# Fitting a minibinder to a PadR family regulator

How does a small protein grip a surface that is both oily and charged? This largely helical site on a PadR family transcriptional regulator from Pseudonocardia sp. mixes aromatic and aliphatic side chains, which favor burial, with arginines and glutamate, which need water or polar partners.

Target: MAVLLLAAAGHSPGNAARLIDVIRRLSGGIFSLSEHSVYHALHRLRNNRLMRVSWEDGTRRYLLTPLGERVLDTRRREWAAFSEGFDRVLDAGSPRDR

Starting binder, 63 residues: SLKEELDKTYEEVKKVPMTDTETFSRLMRQLREILAKAGEEGDMKLVFEVAEVAYKAIFEDFQ

Folding the sequences together gives this model.
């Protein structure tokens, strides 16, 4: 999932295995992704210049670009806004929300 | 109809480049407006359909 990978790279830049581990730990184990499942998303994120790759000691590191940071921030904000809106609709049948 | 508005919005969001955050935000605002109207009408089936579209727009557009 691209948004999860952006968040992981913003938190702890690293290779695919590191990003998967960061997502697993930050989510409390809810998201346990395989390298196979993230391969296509990492390729797309790099191609869209949302991530860049640097090499340290022969190890590939994925880092957010400034554009990648902007996309992540927008996706976080829109998910938060939609979640609040969804909750308000679900609570509209409750007398407490009047 | 609200369902026709939802379907049209979803087709539009699928065409938005990942890098076009402004258009994405506008379409997400449209989804929230459709959600609110569906809730006011008591159409819970449509409420959950909007939620599915929003989920897909945010999390599955990169796949």
């Amino acid at each position: 999932m691209a948004v999860l990978l952006l968040a992981a790279a913003g938190h702890s830049p690293g290779n695919a295995a590191r990003l998967i581990d960061v997502i697993r730990r930050l989510s409390g184990g809810i998201f346990s992704l395989s390298e196979h499942s993230v391969y296509h998303a990492l390729h797309r994120l790099r191609n869209n210049r949302l991530m860049r790759v640097s090499w340290e000691d022969g190890t590939r590191r994925y880092l957010l670009t400034p554009l990648g940071e902007r996309v992540l921030d927008t996706r976080r904000r829109e998910w938060a806004a939609f979640s609040e809106g969804f909750d308000r609709v679900l609570d509209a049948g409750s007398p407490r929300d009047r | 109809s609200l369902k026709e508005e939802l379907d049209k919005t979803y087709e539009e969001v699928k065409k938005v480049p990942m890098t076009d955050t402004e258009t994405f935000s506008r379409l997400m605002r449209q989804l929230r407006e459709i959600l609110a109207k569906a809730g006011e009408e008591g159409d819970m089936k449509l409420v959950f359909e909007v939620a599915e579209v929003a989920y897909k727009a945010i999390f599955e557009d990169f796949q």

Every structure and outcome here is a model's prediction, untested by experiment. Each round mutates the parent sequence, the best binder so far. Target residues are marked as such; all others are the binder's.

## Round 1: p.Arg32Met + p.Leu35Thr

Problem: In helix 2, Arg32 forms a salt bridge with target Glu78, and Leu35 rests against target Phe82, Phe86 and Val89. How does the variant compare with its parent?

Solution: Predicted binding is comparable, so the parent stays. Met32 retains packing on target Ala81 and Phe82, while Thr35 only grazes the latter. The salt bridge appears dispensable here.

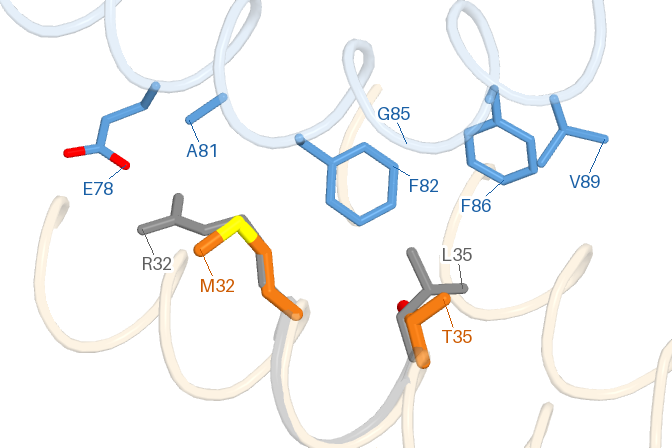
p.Arg32Met + p.Leu35Thr near target Glu78, Phe82 and Phe86, with old side chains gray, new ones orange and target residues blue. Only one of the repeated predictions is pictured each time, with dashes for its possible hydrogen bonds; the discussion ignores those that don't recur across predictions.

## Round 2: p.Met18Leu + p.Tyr55Phe

Problem: Loop residue Met18 touches target Leu45 and Leu50; Tyr55, in helix 3, has no steady partner. Improvement or liability?

Solution: Predicted binding improves, and both mutations carry forward. Leu18 keeps only target Leu50, while Phe55 meets target Trp79. Shedding the hydroxyl may ease ring burial, though neither mutation is tested alone.

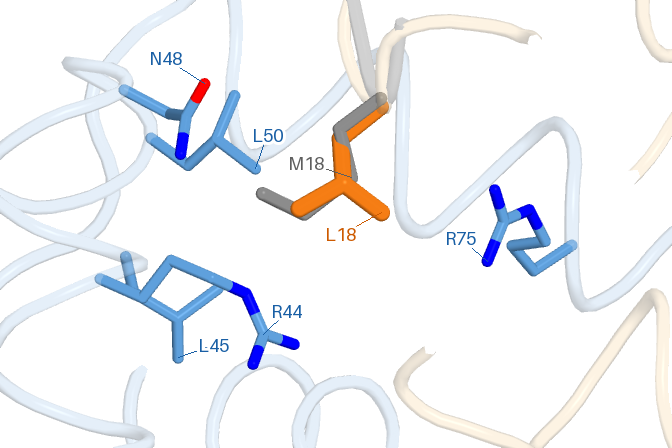
p.Met18Leu near target Leu45 and Leu50.

## Round 3: p.Met28Ile + p.Ala54Asn

Problem: Met28, in helix 2, leans on target Glu78, and Ala54, in helix 3, on target Phe82. What happens to recognition?

Solution: Modelled recognition suffers. Both keep their partners, but Ala51 loses target Phe86 and Arg32 loses target Ala81. A branched side chain or a partly buried amide may disturb the fit.

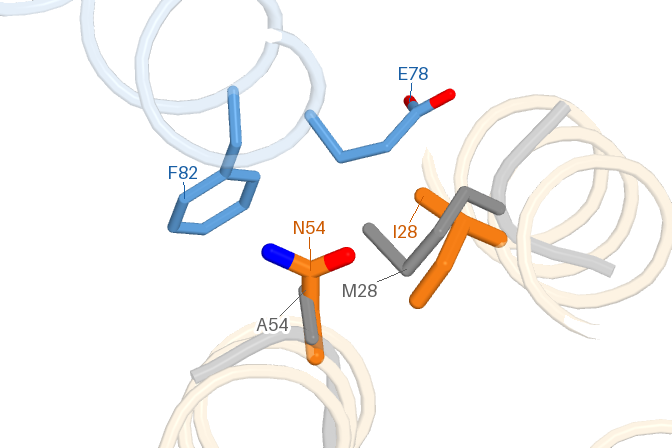
p.Met28Ile + p.Ala54Asn beside target Glu78 and Phe82.

## Round 4: p.Arg32Ile + p.Leu35Tyr + p.Ile58Trp

Problem: Arg32 pairs with target Glu78, Leu35 touches target Phe82, and helix 3's Ile58 contacts target Arg75 and Trp79. Is affinity gained or lost?

Solution: Predicted affinity falls sharply. Ile32 forfeits its salt bridge, Tyr35 shifts to target Phe86, and Trp58 reaches target Val3. Phe59 loses target Trp79, suggesting that the added bulk displaces a neighbor.

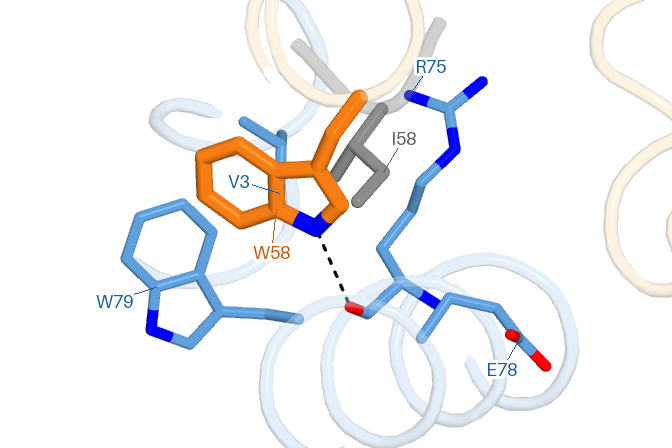
p.Ile58Trp among target Val3, Arg75 and Trp79.

## Round 5: p.Phe24Tyr + p.Asp61Glu

Problem: Phe24, in helix 2, lies against target Arg75 and Glu78. Loop residue Asp61 bonds to target Ala2's backbone and pairs with target Arg44. Does the variant at least match its parent?

Solution: It is predicted to fall short. Tyr24 adds target Thr74, but Glu61 holds no steady contact. The extra methylene probably misplaces the carboxylate.

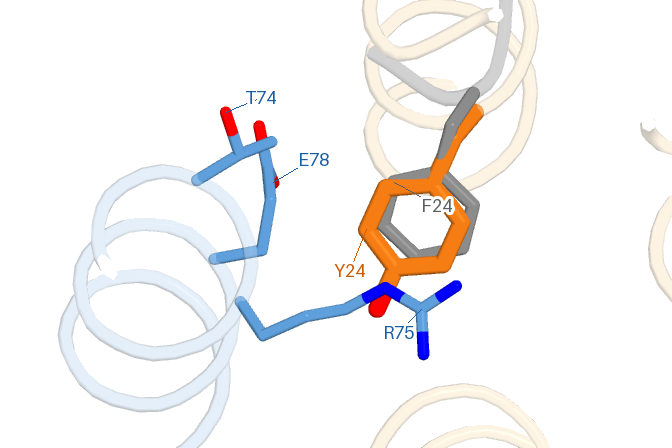
p.Phe24Tyr beside target Thr74, Arg75 and Glu78.

## Round 6: p.Val16Ala + p.Ala51Gly + p.Ile58Val

Problem: Loop residue Val16 has no steady partner. In helix 3, Ala51 touches target Phe82 and Phe86, and Ile58 target Arg75 and Trp79. How does binding compare?

Solution: Predicted binding is better, and this becomes the parent. Ala16 stays uninvolved, Gly51 barely reaches the rings, and Val58 keeps its packing but loses a backbone hydrogen bond. Smaller residues may let the helices settle, since Ser25 gains packing on target Glu78 and Leu35 on target Phe86.

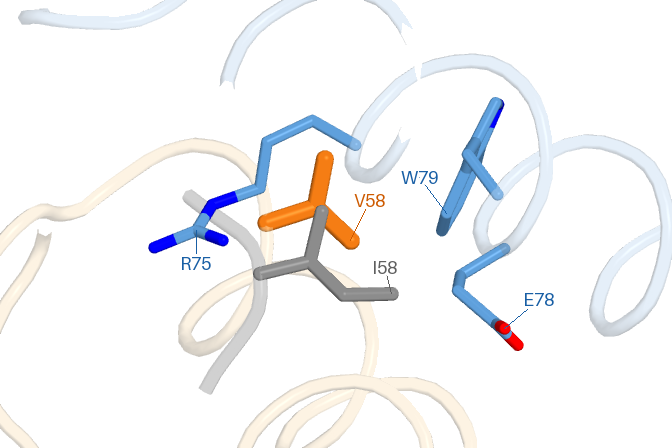
p.Ile58Val beside target Arg75 and Trp79.

## Round 7: p.Leu35Met + p.Val50Ala + p.Phe55Trp + p.Gln63Phe

Problem: Leu35 spans target Phe82, Gly85, Phe86 and Val89. Helix 3's Val50 and Phe55 touch target Phe82 and Trp79 respectively, and terminal Gln63 brushes target Arg44. Help or hindrance?

Solution: The set is a predicted liability. Trp55 keeps its partner and Phe63 packs against target Arg44 and Leu45, but Met35 retains only target Phe82, which Ala50 scarcely reaches. Thinner hydrophobic cover may contribute, although round 1 tolerates losses at position 35.

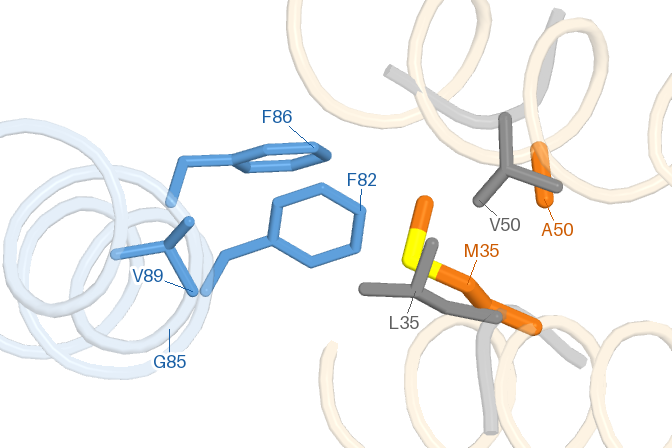
p.Leu35Met + p.Val50Ala near target Phe82, Phe86 and Val89.

## Round 8: p.Tyr10Phe + p.Gly39Ala + p.Glu41Gln + p.Val58Gln

Problem: Tyr10 in helix 1 and Glu41 in helix 2 lack steady partners, Gly39 skims target Val89, and Val58 touches target Arg75 and Trp79. How does recognition respond?

Solution: Modelled recognition improves, and all four carry forward. Only Gln58 among them holds steady contacts, keeping the packing while hydrogen-bonding to target Arg75's backbone. Ala57's backbone also bonds to that arginine. These bonds plausibly help, but the other mutations may act through the fold.

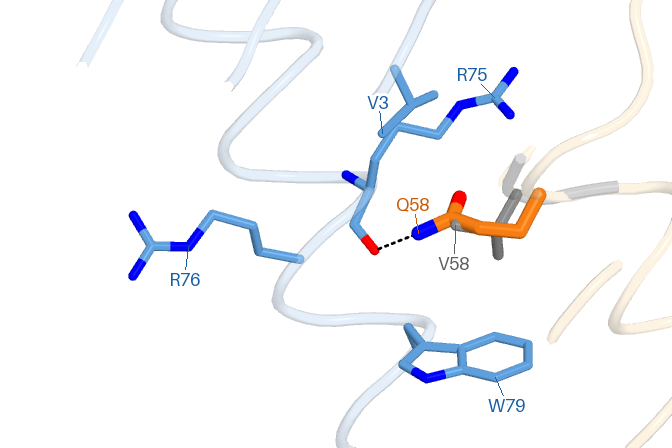
p.Val58Gln beside target Arg75 and Trp79.

## Round 9: p.Thr21Phe + p.Ser25Lys

Problem: In helix 2, Thr21 touches target Val71 and Thr74, and Ser25 hydrogen-bonds to target Glu78. Does affinity rise or fall?

Solution: Predicted affinity falls. Phe21 exchanges target Val71 for Arg70, and Lys25 lies along target Thr74 and Glu78 without a salt bridge. Opposite charges apparently cannot replace a well-placed hydrogen bond here, though the new ring may share the blame.

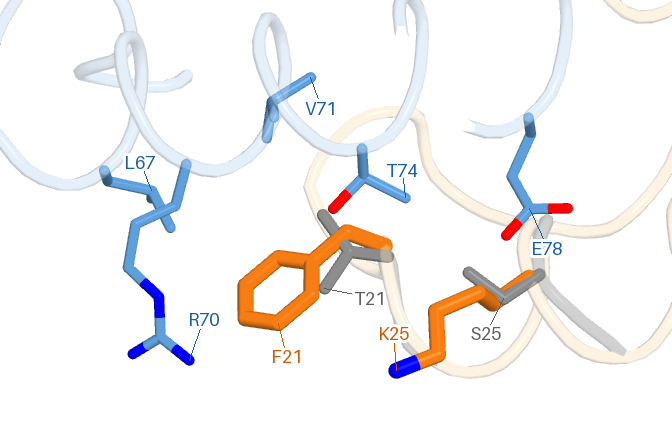
p.Thr21Phe + p.Ser25Lys near target Arg70, Thr74 and Glu78.

## Round 10: p.Leu18Tyr + p.Phe24Gly + p.Leu31Ala + p.Ala54Ser

Problem: Leu18 touches target Leu50, and Phe24 target Arg75 and Glu78. Ala54 meets target Phe82, which helix 2's Leu31 grazes. Can this variant equal its parent?

Solution: It falls far short in the prediction, with no reliable bound arrangement. Removing large hydrophobic side chains and putting glycine in a helix may undermine both interface and fold.

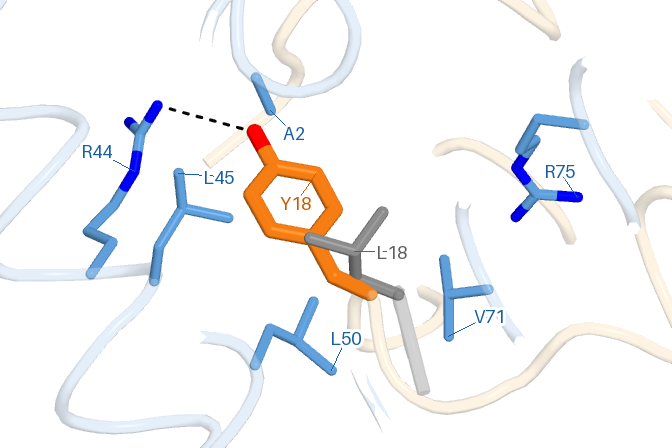
p.Leu18Tyr with target Leu45, Leu50 and Val71.

## Round 11: p.Leu18Phe + p.Ala57Asp + p.Gln58Asp

Problem: Leu18 rests on target Leu50, while Ala57 and Gln58 both hydrogen-bond to target Arg75. Is binding better or worse?

Solution: Predicted binding is much worse. Phe18 reaches many more residues, including target Val3 and Val71, but neither aspartate holds a contact, and Phe59 loses target Met1 and Trp79. Carboxylates are costly to bury, and aspartate cannot donate glutamine's hydrogen bond.

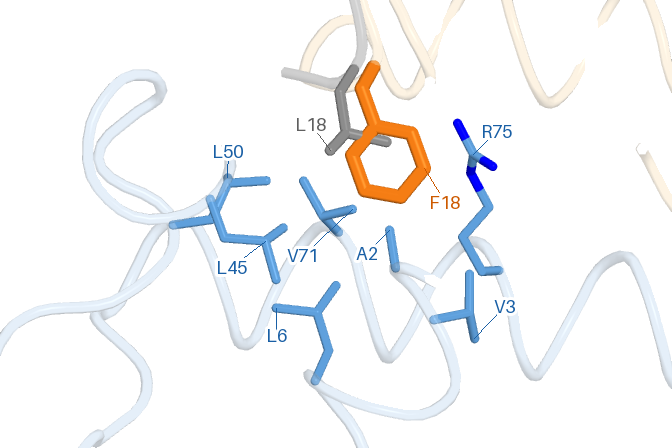
p.Leu18Phe among target Val3, Leu50 and Val71.

## Round 12: p.Thr21Val + p.Ser25Ala + p.Gln58Arg

Problem: Thr21 touches target Val71 and Thr74; Ser25 and Gln58 hydrogen-bond to target Glu78 and Arg75 respectively. Benefit or liability?

Solution: The model predicts a severe liability. Val21 adds target Arg70, but both hydrogen bonds vanish, and Phe59 loses target Trp79. Arg58 keeps only that tryptophan, perhaps repelled by target Arg75.

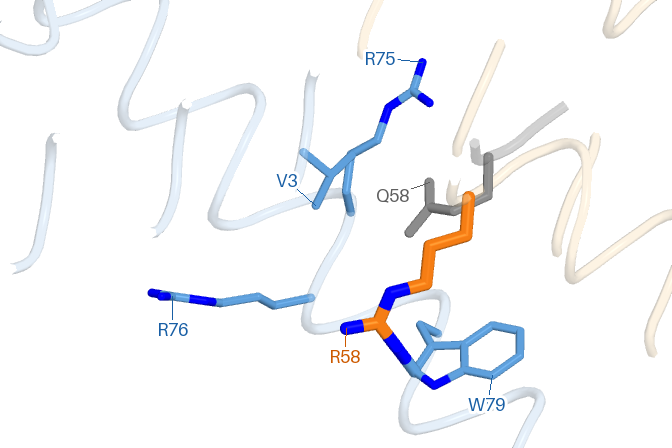
p.Gln58Arg near target Arg75 and Trp79.

## Round 13: p.Phe24Lys + p.Met28Arg

Problem: Phe24 covers target Arg75 and Glu78, and Met28 covers target Glu78 and Phe82. What becomes of recognition?

Solution: Modelled recognition suffers badly, and no dependable docking emerges. Despite the nearby glutamate, these positions probably need nonpolar packing more than positive charge.

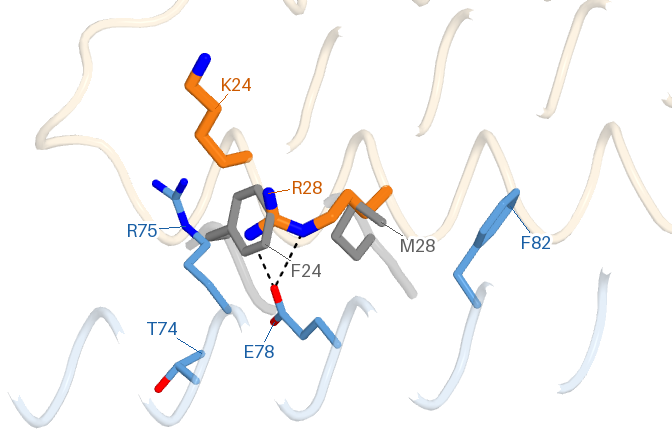
p.Phe24Lys + p.Met28Arg with target Arg75, Glu78 and Phe82.

## Round 14: p.Arg32Met + p.Ala54Met + p.Gln58Tyr

Problem: Arg32 pairs with target Glu78, Ala54 touches target Phe82, and Gln58 contacts target Arg75 and Trp79. Does the variant gain affinity or lose it?

Solution: Predicted affinity drops steeply. Both methionines touch target Phe82 and Tyr58 adds contacts, yet Met28 loses that ring and Phe55 loses target Trp79. Since round 1 tolerates Met32, crowding at 54 or 58 seems likelier.

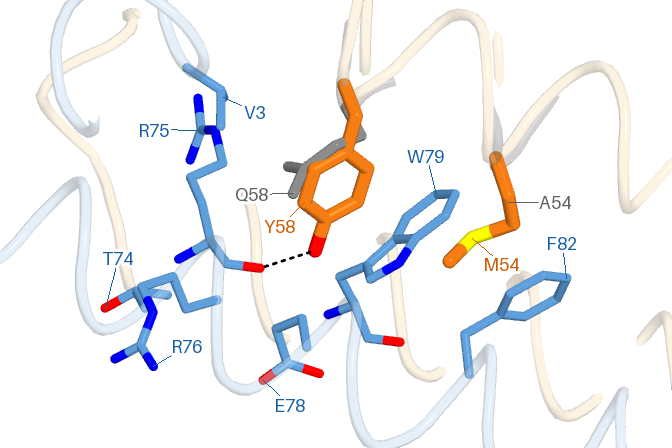
p.Ala54Met + p.Gln58Tyr near target Arg75, Trp79 and Phe82.

## Round 15: p.Ser25His + p.Phe59His + p.Asp61His + p.Gln63Leu

Problem: Ser25 bonds to target Glu78, and helix 3's Phe59 nestles against target Leu4 and Trp79. Asp61 holds target Met1 and Ala2, while Gln63 skims target Arg44. Does the variant reach its parent's standard?

Solution: It is predicted to miss by far. His25 preserves the hydrogen bond, but His59 keeps only a backbone bond to target Met1, His61 barely engages, and Leu63 has no steady partner. Losing the tail's grip probably matters.

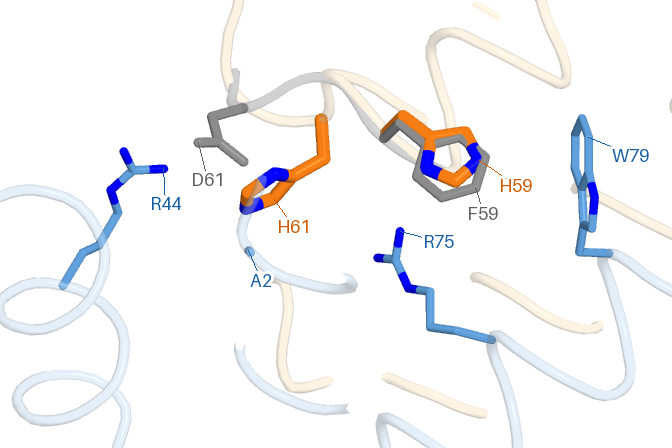
p.Phe59His + p.Asp61His near target Ala2, Arg44 and Trp79, with the old binder laid onto the new pose.

## Round 16: p.Ser25Asn + p.Met28Arg + p.Asp61Tyr

Problem: Ser25 and Met28 both contact target Glu78, and Asp61 bonds to target Ala2's backbone. How does binding compare?

Solution: Predicted binding is far worse, with no trustworthy placement. Arg28 also features in round 13, making it a suspect, though it is never isolated.

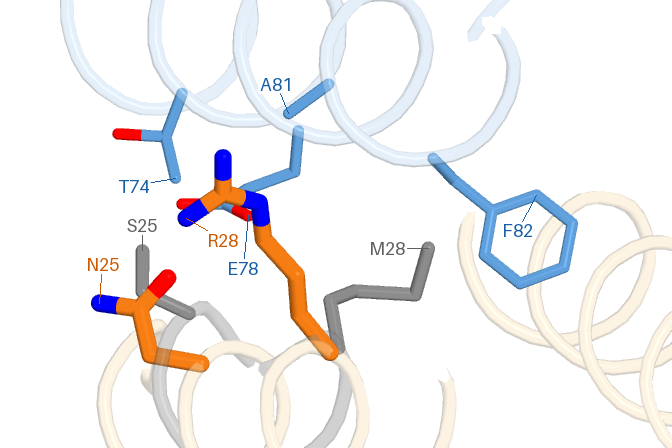
p.Ser25Asn + p.Met28Arg near target Glu78 and Phe82, with the variant laid onto the earlier design's pose.

## Round 17: p.Ala54Gly + p.Phe55Ile + p.Asp61Gln + p.Phe62Trp

Problem: Ala54 touches target Phe82, Phe55 target Trp79, and Asp61 target Met1 and Ala2. Loop residue Phe62 brushes target Arg44. Asset or liability?

Solution: A liability, the model predicts. Ile55 keeps its partner and Trp62 engages target Ala2 and Arg44, but Gly54 barely makes contact and Gln61 lets go. Those losses seem to outweigh the gains.

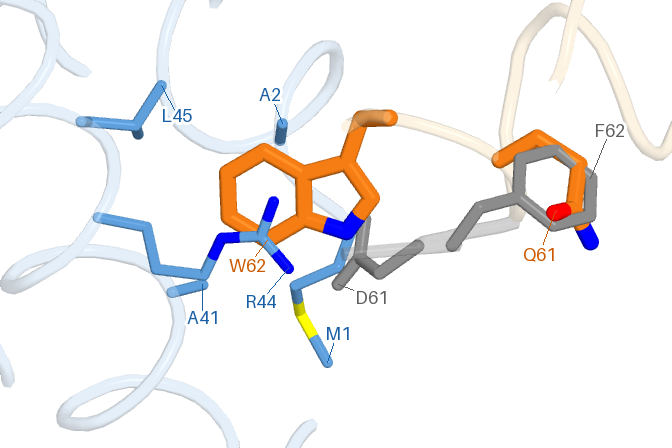
p.Asp61Gln + p.Phe62Trp near target Met1, Ala2 and Arg44.

## What this target wants

The best design comes from round 8 and includes the mutations retained in rounds 2 and 6. Its predicted binding is far better than the starting binder's, with a confidently modelled interface.

Final binder: SLKEELDKTFEEVKKAPLTDTETFSRLMRQLREILAKAAEQGDMKLVFEVGEVAFKAQFEDFQ

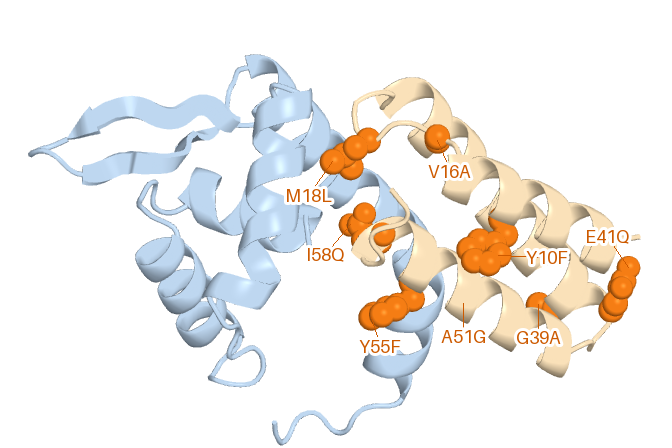
The final complex, with the target pale blue, the binder pale orange and side chains that differ from the start as orange spheres.

The predictions favor nonpolar cover for the target's aromatic rings: Met28, Leu35, Val50 and a small Ala54 around target Phe82, with Phe55 and Phe59 against target Trp79. Phe24 covers target Arg75 and Glu78, while Leu18 and Thr21 extend the interface to target Leu50 and Val71.

They also favor precisely placed polar groups: Ser25 toward target Glu78, neutral Gln58 toward target Arg75's backbone, and short Asp61 toward target Ala2's backbone. Arg32's salt bridge appears optional.

Because mutations always come in groups, individual preferences remain inferences. The predictions argue against positive charge at 24 and 28, charge or large rings at 58, replacing Ala54 or Asp61, and adding bulk that gains contacts while displacing its neighbors.